Target, an ABM domain-containing protein from Candidatus Marinimicrobia: MIESIDEYVIKPEYRARFELTFGPGGAWDHMFSRCEGYRGTTVLRDTETPERFLVVNLWDSVEHRDKALKKHEEALSHVRTDLNAWTESEMYQGVFTVLVKAIVRPRHFGRQSSKERRY

Starting design, a 71-residue minibinder: MSEEEKELIKEKLKKQLKQSKSEEEAKKIVQDVYRAFFEMVDDDDNSDEDILFLMELGEIWEENMRERRKR

The two are predicted to dock like this:
């Protein structure tokens, strides 16, 4: 399982278009949601720098991602051209293997227990 | 999707945006159009032309927002 991480600093006048593009039913969702091995997109906004965003794409493998990018290379080229026009500066991008995910589930709060855990 | 169908969607969107009462309502209108379009497209028939059409709808929305803010 891999994640791609792309950083954008988005010009103020294009932030809503950026969010629509990567939002539910937007062009990005439409492009990839039916591709084999696509698991989803998370859009993050920096809490201290509101113009800075990360787009995180989750794929089963590099091969699934590469196949999907090739399948939609024409549309992707146009979307990237628009993103470049919306972006203030050159941005980080990278592709990573997911090694560990630690997920903490919220407890139902009828009762709290402080029992010692076995390790 | 045909060019006639795409033109009808664009005209409907422009009309709905013109009648909207706020920027938040206008955003919801385009999100609802996106959702409806996503549901209409078959799982196996996902063309680049349709994806680019969604980008065009976003531009129509943005143009409406610029006009609204100038008033």
């Amino acid at each position: 399982m891999i994640e791609s991480i792309d950083e954008y600093v988005i010009k103020p006048e294009y932030r809503a278009r950026f969010e629509l593009t990567f939002g539910p039913g937007g062009a990005w969702d439409h492009m990839f949601s039916r591709c084999e091995g696509y698991r989803g997109t998370t859009v993050l906004r920096d809490t201290e720098t509101p113009e800075r965003f990360l787009v995180v794409n989750l794929w089963d493998s590099v091969e699934h991602r590469d196949k999907a990018l090739k399948k939609h290379e024409e549309a992707l080229s146009h979307v990237r051209t628009d993103l470049n026009a919306w972006t203030e500066s050159e941005m980080y991008q990278g592709v990573f293997t997911v090694l560990v995910k630690a997920i903490v589930r919220p407890r139902h709060f009828g009762r709290q227990s402080s029992k010692e855990r076995r390790y | 999707m045909s060019e006639e169908e795409k033109e009808l969607i664009k005209e409907k969107l422009k009309k709905q945006l013109k009648q909207s009462k706020s920027e938040e309502e206008a955003k919801k209108i385009v999100q609802d159009v996106y959702r409806a379009f996503f549901e209409m497209v078959d799982d196996d028939d996902n063309s680049d032309e349709d994806i680019l059409f969604l980008m065009e709808l976003g531009e129509i929305w943005e143009e409406n927002m610029r006009e609204r803010r100038k008033r």

The site is mostly helical. It includes the target's stretch from Glu13 to Thr21, a loop at Gly25 and Gly26, the segment from Ala27 to Arg34, and a helical face from Lys71 to Trp86. The binder meets it with helix 2, helix 3 and the loop between them. All structures and binding changes described here are computed predictions, not laboratory measurements.

## Mutant 1: I51M/L52I/M55V

I51M/L52I/M55V ranks far worse than the starting design. All three positions are on binder helix 3. Originally, Ile51 sits against the target's Ala27, Met31, His72 and Ala75, while Leu52 covers Ala75 and His78. Binder Met55 reaches the target's Thr21, Ala27, Val79, Asp82 and Trp86. The mutant cannot be placed reliably on the target. Reshaping this hydrophobic cluster probably spoils the fit, though no single mutation can be blamed.

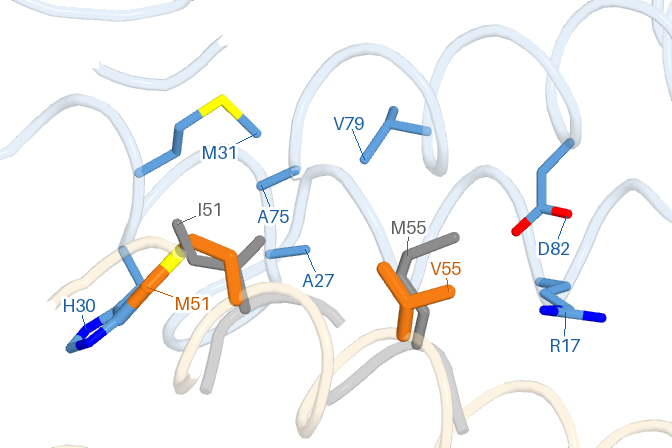
I51M and M55V near the target's Ala27, Met31, Ala75 and Val79, with old side chains in gray, new ones in orange and target residues in blue. Here and below, any dashes link polar atoms that lie close in one sampled model; the text counts only contacts that most of the models share.

## Mutant 2: E62K

With E62K, predicted affinity is lower. Binder Glu62, on helix 3, lies against the target's Tyr14 and forms a salt bridge with its Arg17. No dependable bound structure emerges for the lysine variant. A likely cause is the positive charge it would bring next to that arginine.

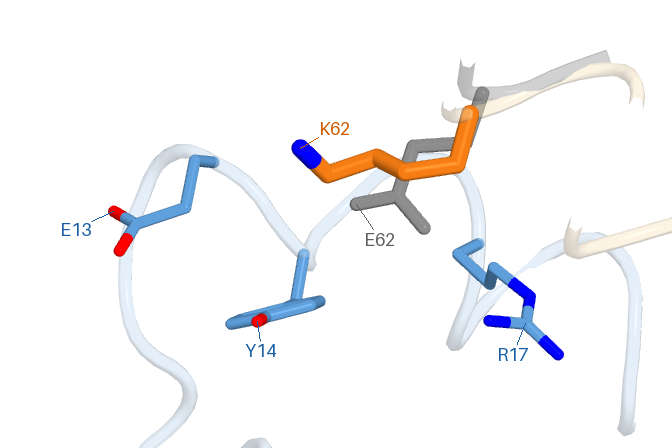
E62K beside the target's Glu13, Tyr14 and Arg17.

## Mutant 3: L54F

The predicted effect of L54F is negative. Leu54 on binder helix 3 rests on the target's Ala27 and His30. The mutant's binding mode is uncertain, so its contacts cannot be read, but a rigid aromatic ring may be too bulky here. The starting design remains the running best.

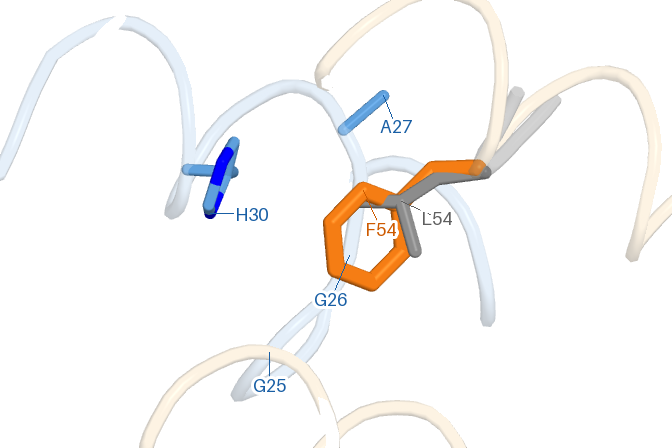
L54F with the target's Gly25, Gly26, Ala27 and His30.

## Mutant 4: W61F

W61F ranks far better and becomes the running best. On binder helix 3, Trp61 touches the target's Ala16, Arg17 and Leu20, whereas Phe61 keeps only Ala16 and Leu20. Elsewhere, binder Arg69 gains contact with target Glu13, binder Met55 leaves target Thr21, and binder Glu59 approaches the like-charged target Asp82. The smaller ring may seat more easily on this nonpolar patch, though the contacts alone do not explain so large a gain.

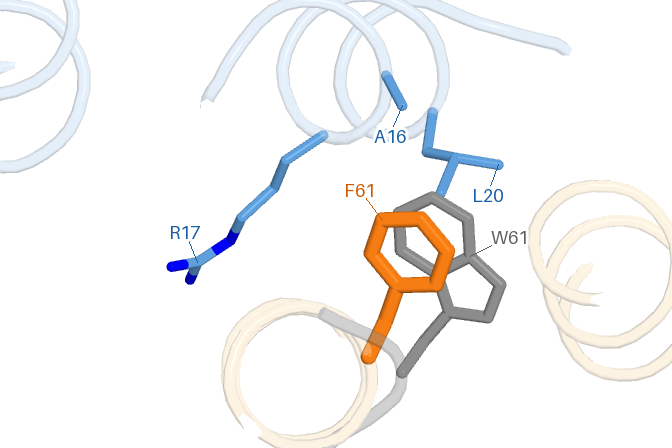
W61F against the target's Ala16, Arg17 and Leu20.

## Mutant 5: I51F

Predicted affinity is much lower with I51F. Like isoleucine, binder Phe51 contacts the target's Ala27, Met31 and Ala75, but it trades His72 for Val79. Binder Met55 loses its own contact with that valine, and binder Asp48 loses a hydrogen bond to the backbone of target Ala75. The ring appears to crowd its neighbors in a space that isoleucine already fills.

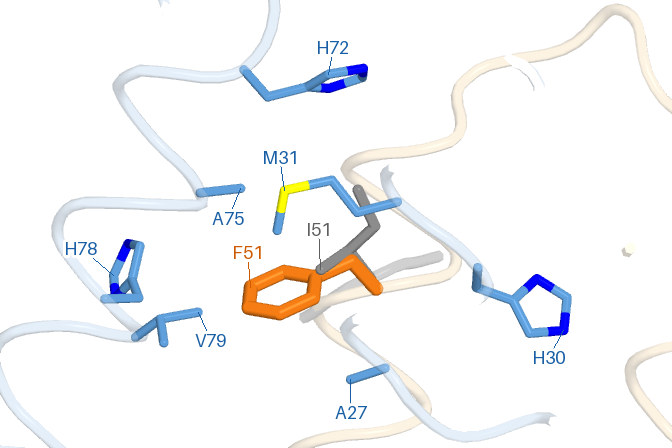
I51F among the target's Ala27, Met31, His72, Ala75 and Val79.

## Mutant 6: F37Y

F37Y ranks about level with the running best and is not kept. Either ring at this helix 2 position of the binder leans on target His30, and the added hydroxyl finds no hydrogen-bond partner on the target.

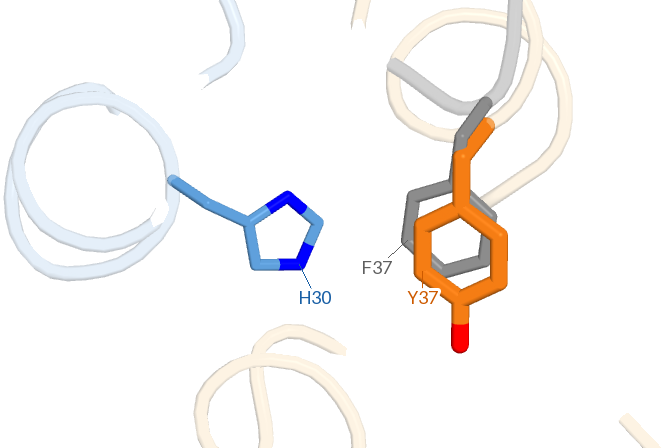
F37Y next to the target's His30.

## Mutant 7: G58R

G58R has a strongly negative predicted effect. Gly58 on binder helix 3 only grazes target Arg17. The new arginine lies against the target's Arg17 and Trp86, hydrogen-bonds to Thr21 and forms a salt bridge with Asp82. However, binder Leu54 and Met55 both lose target Ala27, and Met55 loses its backbone hydrogen bond to target Arg17. The long side chain seems to wedge the helix away, so attractive new contacts come at the cost of existing packing.

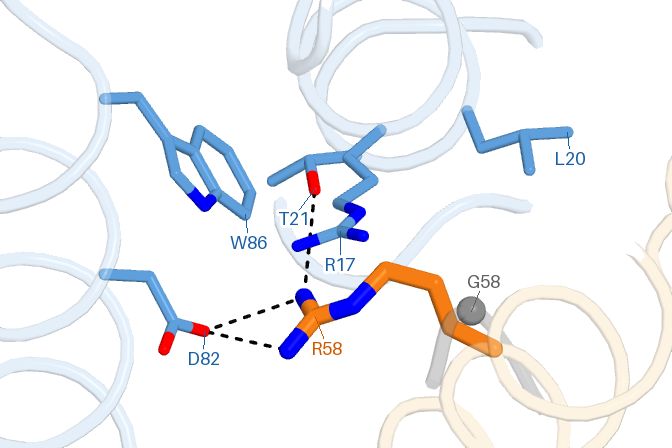
G58R amid the target's Arg17, Thr21, Asp82 and Trp86.

## Mutant 8: E62Q

Predicted affinity is higher with E62Q, which joins W61F in the running best. Binder Gln62 stays against the target's Tyr14 and Arg17. It gives up glutamate's hydrogen bond to Tyr14 and salt bridge with Arg17, and bonds to the backbone of target Glu13 instead. Binder Glu59 also no longer sits close to target Asp82.

The salt bridge is therefore dispensable. Together with E62K, this suggests that a neutral polar group suits a spot flanked by both acidic and basic target residues.

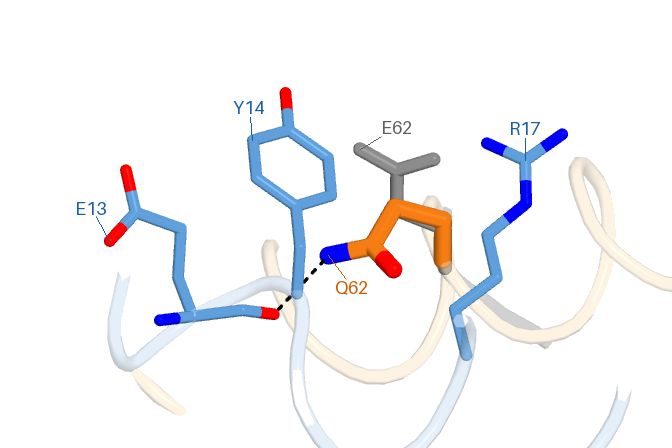
E62Q alongside the target's Glu13, Tyr14 and Arg17.

## Mutant 9: D42K/D48P/R66L

D42K/D48P/R66L ranks far worse. Binder Asp48, early in helix 3, hydrogen-bonds to the target's His72 and Ala75 backbone. Pro48 loses both bonds and touches only target Glu74, while binder Ile51 loses target His72. In the binder loop, Lys42 gains a backbone hydrogen bond to target Arg34. On helix 3, Leu66 is as marginal a contact as the arginine it replaces. Losing the Asp48 bonds is a plausible cause, but this mutant does not isolate it.

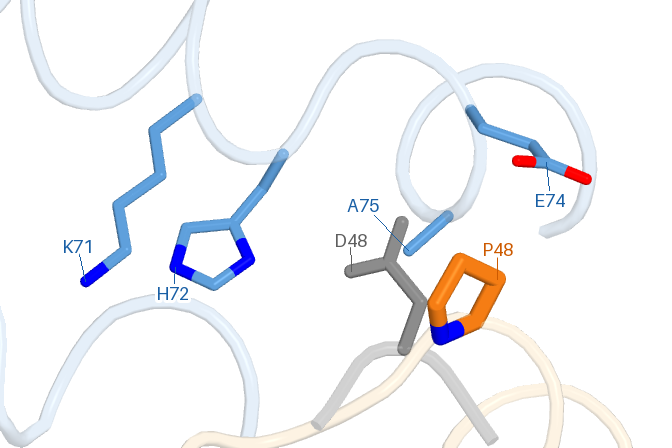
D48P near the target's Lys71, His72, Glu74 and Ala75.

## Mutant 10: K27M/K28A/F38L

For K27M/K28A/F38L, the predicted effect is positive, and all three helix 2 mutations enter the running best. Binder Met27 keeps lysine's contacts with the target's Ala16 and Leu20 but drops its salt bridge with Glu19. Binder position 28 has no lasting target contact before or after. Binder Leu38 settles on the target's Gly25 and His30, where Phe38 only brushed the surface in the previous running best. Better nonpolar packing could account for the gain, although the credit cannot be divided.

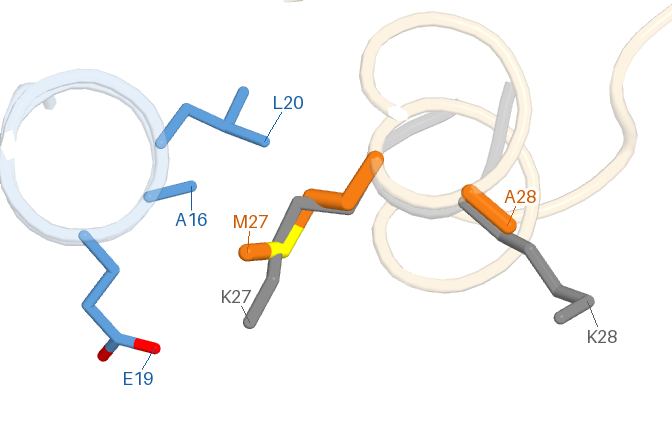
K27M and K28A with the target's Ala16, Glu19 and Leu20.

## Mutant 11: L52S

L52S lowers predicted affinity. Binder Leu52 covers the target's Ala75 and His78, and the short, polar serine holds on to neither. Binder Ile51 also loses target Ala27, and binder Asn46 and Asp48 each lose a hydrogen bond to the target. A hydrophobic side chain here probably helps seat this end of helix 3.

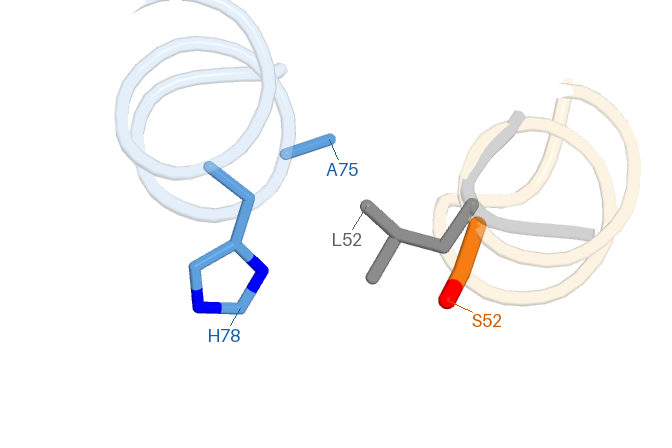
L52S facing the target's Ala75 and His78.

## Mutant 12: D50N

D50N leaves predicted affinity essentially unchanged and is set aside. At this helix 3 position of the binder, both aspartate and asparagine only skim target His30, so the charge seems unimportant. Binder Asp45 loses its salt bridge with target Lys71, and binder Asn46 its hydrogen bonds to target His30, at no evident cost.

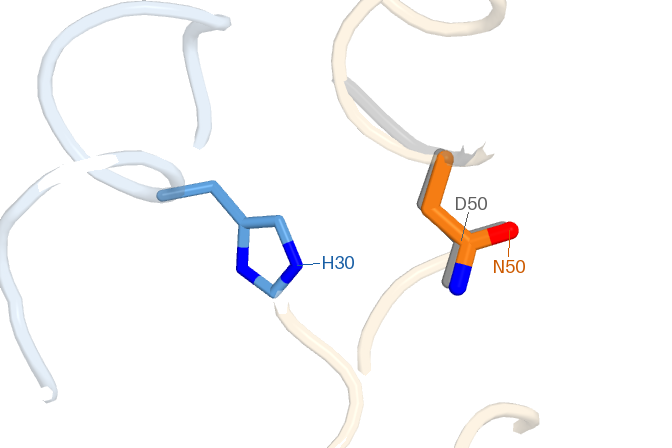
D50N close to the target's His30.

## Mutant 13: Q62S

The predicted effect of Q62S is neutral, so glutamine stays. Binder Ser62 replaces the contacts with the target's Glu13, Tyr14 and Arg17 by a hydrogen bond to Arg17. Since two uncharged polar residues of different length do equally well, neutrality may matter more here than any particular bond.

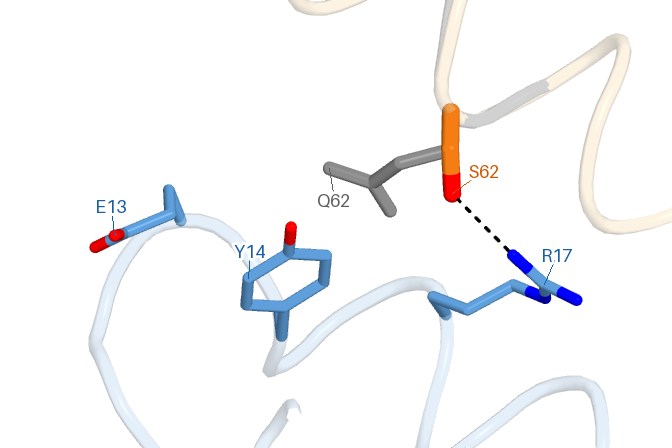
Q62S by the target's Glu13, Tyr14 and Arg17.

## Mutant 14: L52I

On its own, L52I ranks about the same as the running best, which keeps leucine. Binder Ile52 retains the target's Ala75 and His78 and adds Glu74, consistent with a need for hydrophobic bulk of about this size. This points to I51M, M55V or the combination as the trouble in mutant 1, although the background has changed since then.

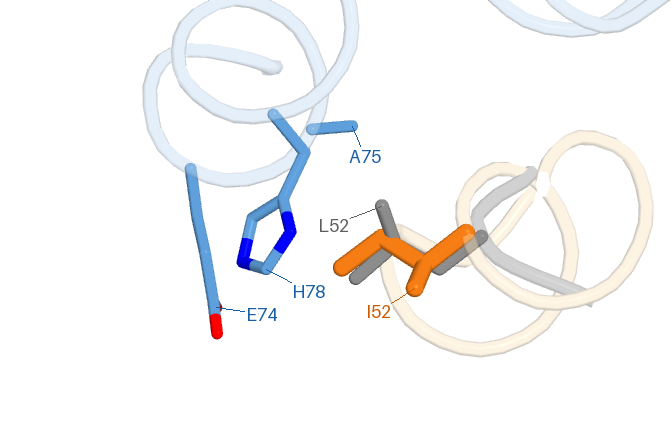
L52I against the target's Glu74, Ala75 and His78.

## Mutant 15: L38A

Predicted affinity holds steady with L38A, and the mutation is not adopted. Binder Ala38 no longer reaches the target's Gly25 and His30. In the loop, binder Asn46 shifts its hydrogen bonds from target His30 to the target's Met31, Lys71 and His72. Leucine's packing thus looks optional, which makes it a doubtful explanation for the gain in mutant 10.

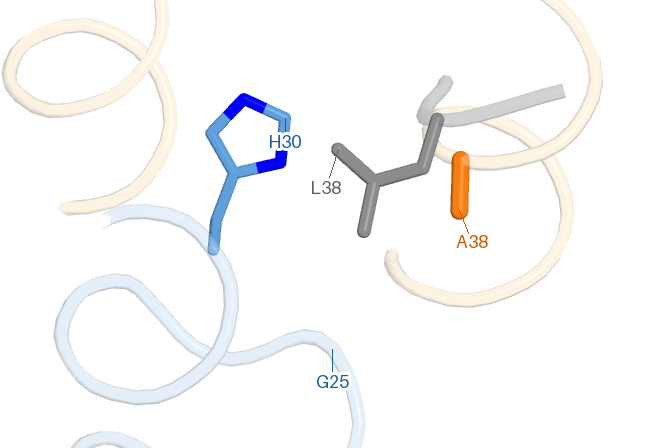
L38A opposite the target's Gly25 and His30.

## Mutant 16: D50N/G58T/E59G

D50N/G58T/E59G, all on binder helix 3, has no clear predicted effect and is not carried forward. Asn50 stays off the target. Thr58 rests on the target's Arg17 and Leu20, where glycine made a backbone hydrogen bond to Arg17. Gly59 gives up glutamate's salt bridge with that same arginine. Position 58 apparently has room for a small side chain, unlike the arginine tried earlier, though gains and losses may be canceling here.

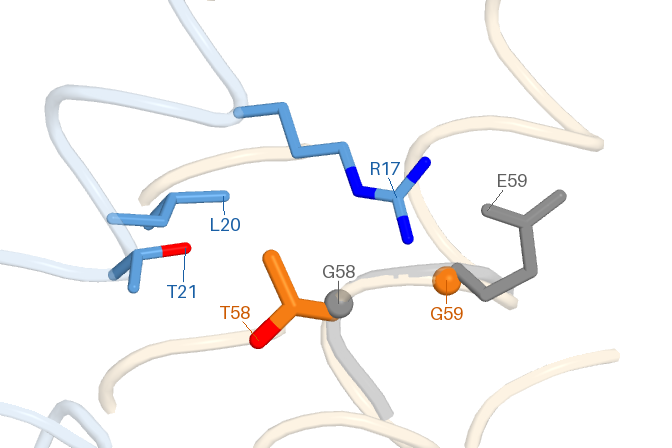
G58T and E59G near the target's Arg17, Leu20 and Thr21.

## Mutant 17: N46D

N46D ranks neither better nor worse, so the running best stands. In the binder loop, Asn46 hydrogen-bonds to the target's His30 and Ser33 and lies against Arg34. Binder Asp46 instead forms a salt bridge with target Lys71, taking over from binder Asp45, whose backbone now bonds to target Arg34. The loop seems able to exchange one set of polar partners for another.

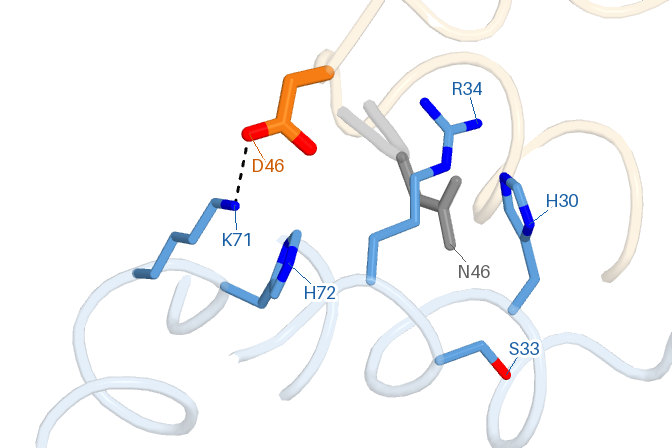
N46D with the target's His30, Ser33, Arg34 and Lys71.

## The resulting design

The best design overall is mutant 10, which carries K27M/K28A/F38L/W61F/E62Q. It ranks far better than the start, and its interface is predicted with confidence.

Final sequence: MSEEEKELIKEKLKKQLKQSKSEEEAMAIVQDVYRAFLEMVDDDDNSDEDILFLMELGEIFQENMRERRKR

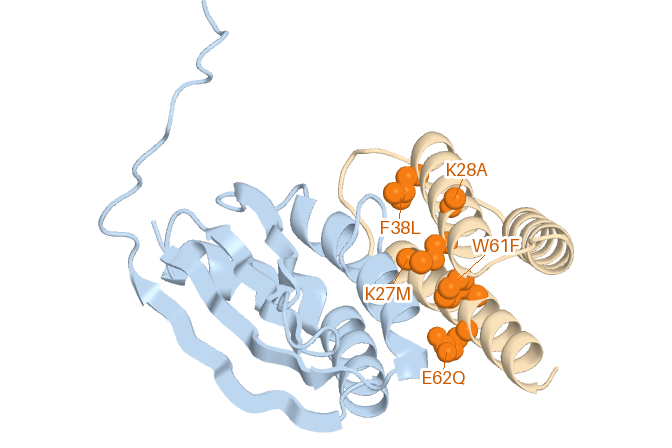
The whole final complex, with the target in pale blue, the binder in pale orange and side chains that differ from the start as orange spheres.

## What this target wants

The predictions favor a closely fitted hydrophobic face on binder helix 3, set against the target's Ala27, Met31, Ala75, His78 and Val79. That means Ile51, leucine or isoleucine at 52, and Leu54. Met55 and the hydrogen-bonding Asp48 are also worth keeping, although each is changed only in combination.

Around the target's Ala16 and Leu20, the predictions prefer phenylalanine to tryptophan at binder position 61, and Met27 belongs to a favorable set of mutations. Near the target's Glu13 and Arg17, they favor an uncharged polar residue at binder position 62 and a small residue at 58. Binder positions 37, 38, 46 and 50 tolerate the single replacements tried.

The changes to avoid, on these predictions, are phenylalanine at 51 or 54, serine at 52, arginine at 58 and lysine at 62. A new salt bridge does not appear to repay the loss of packing along helix 3.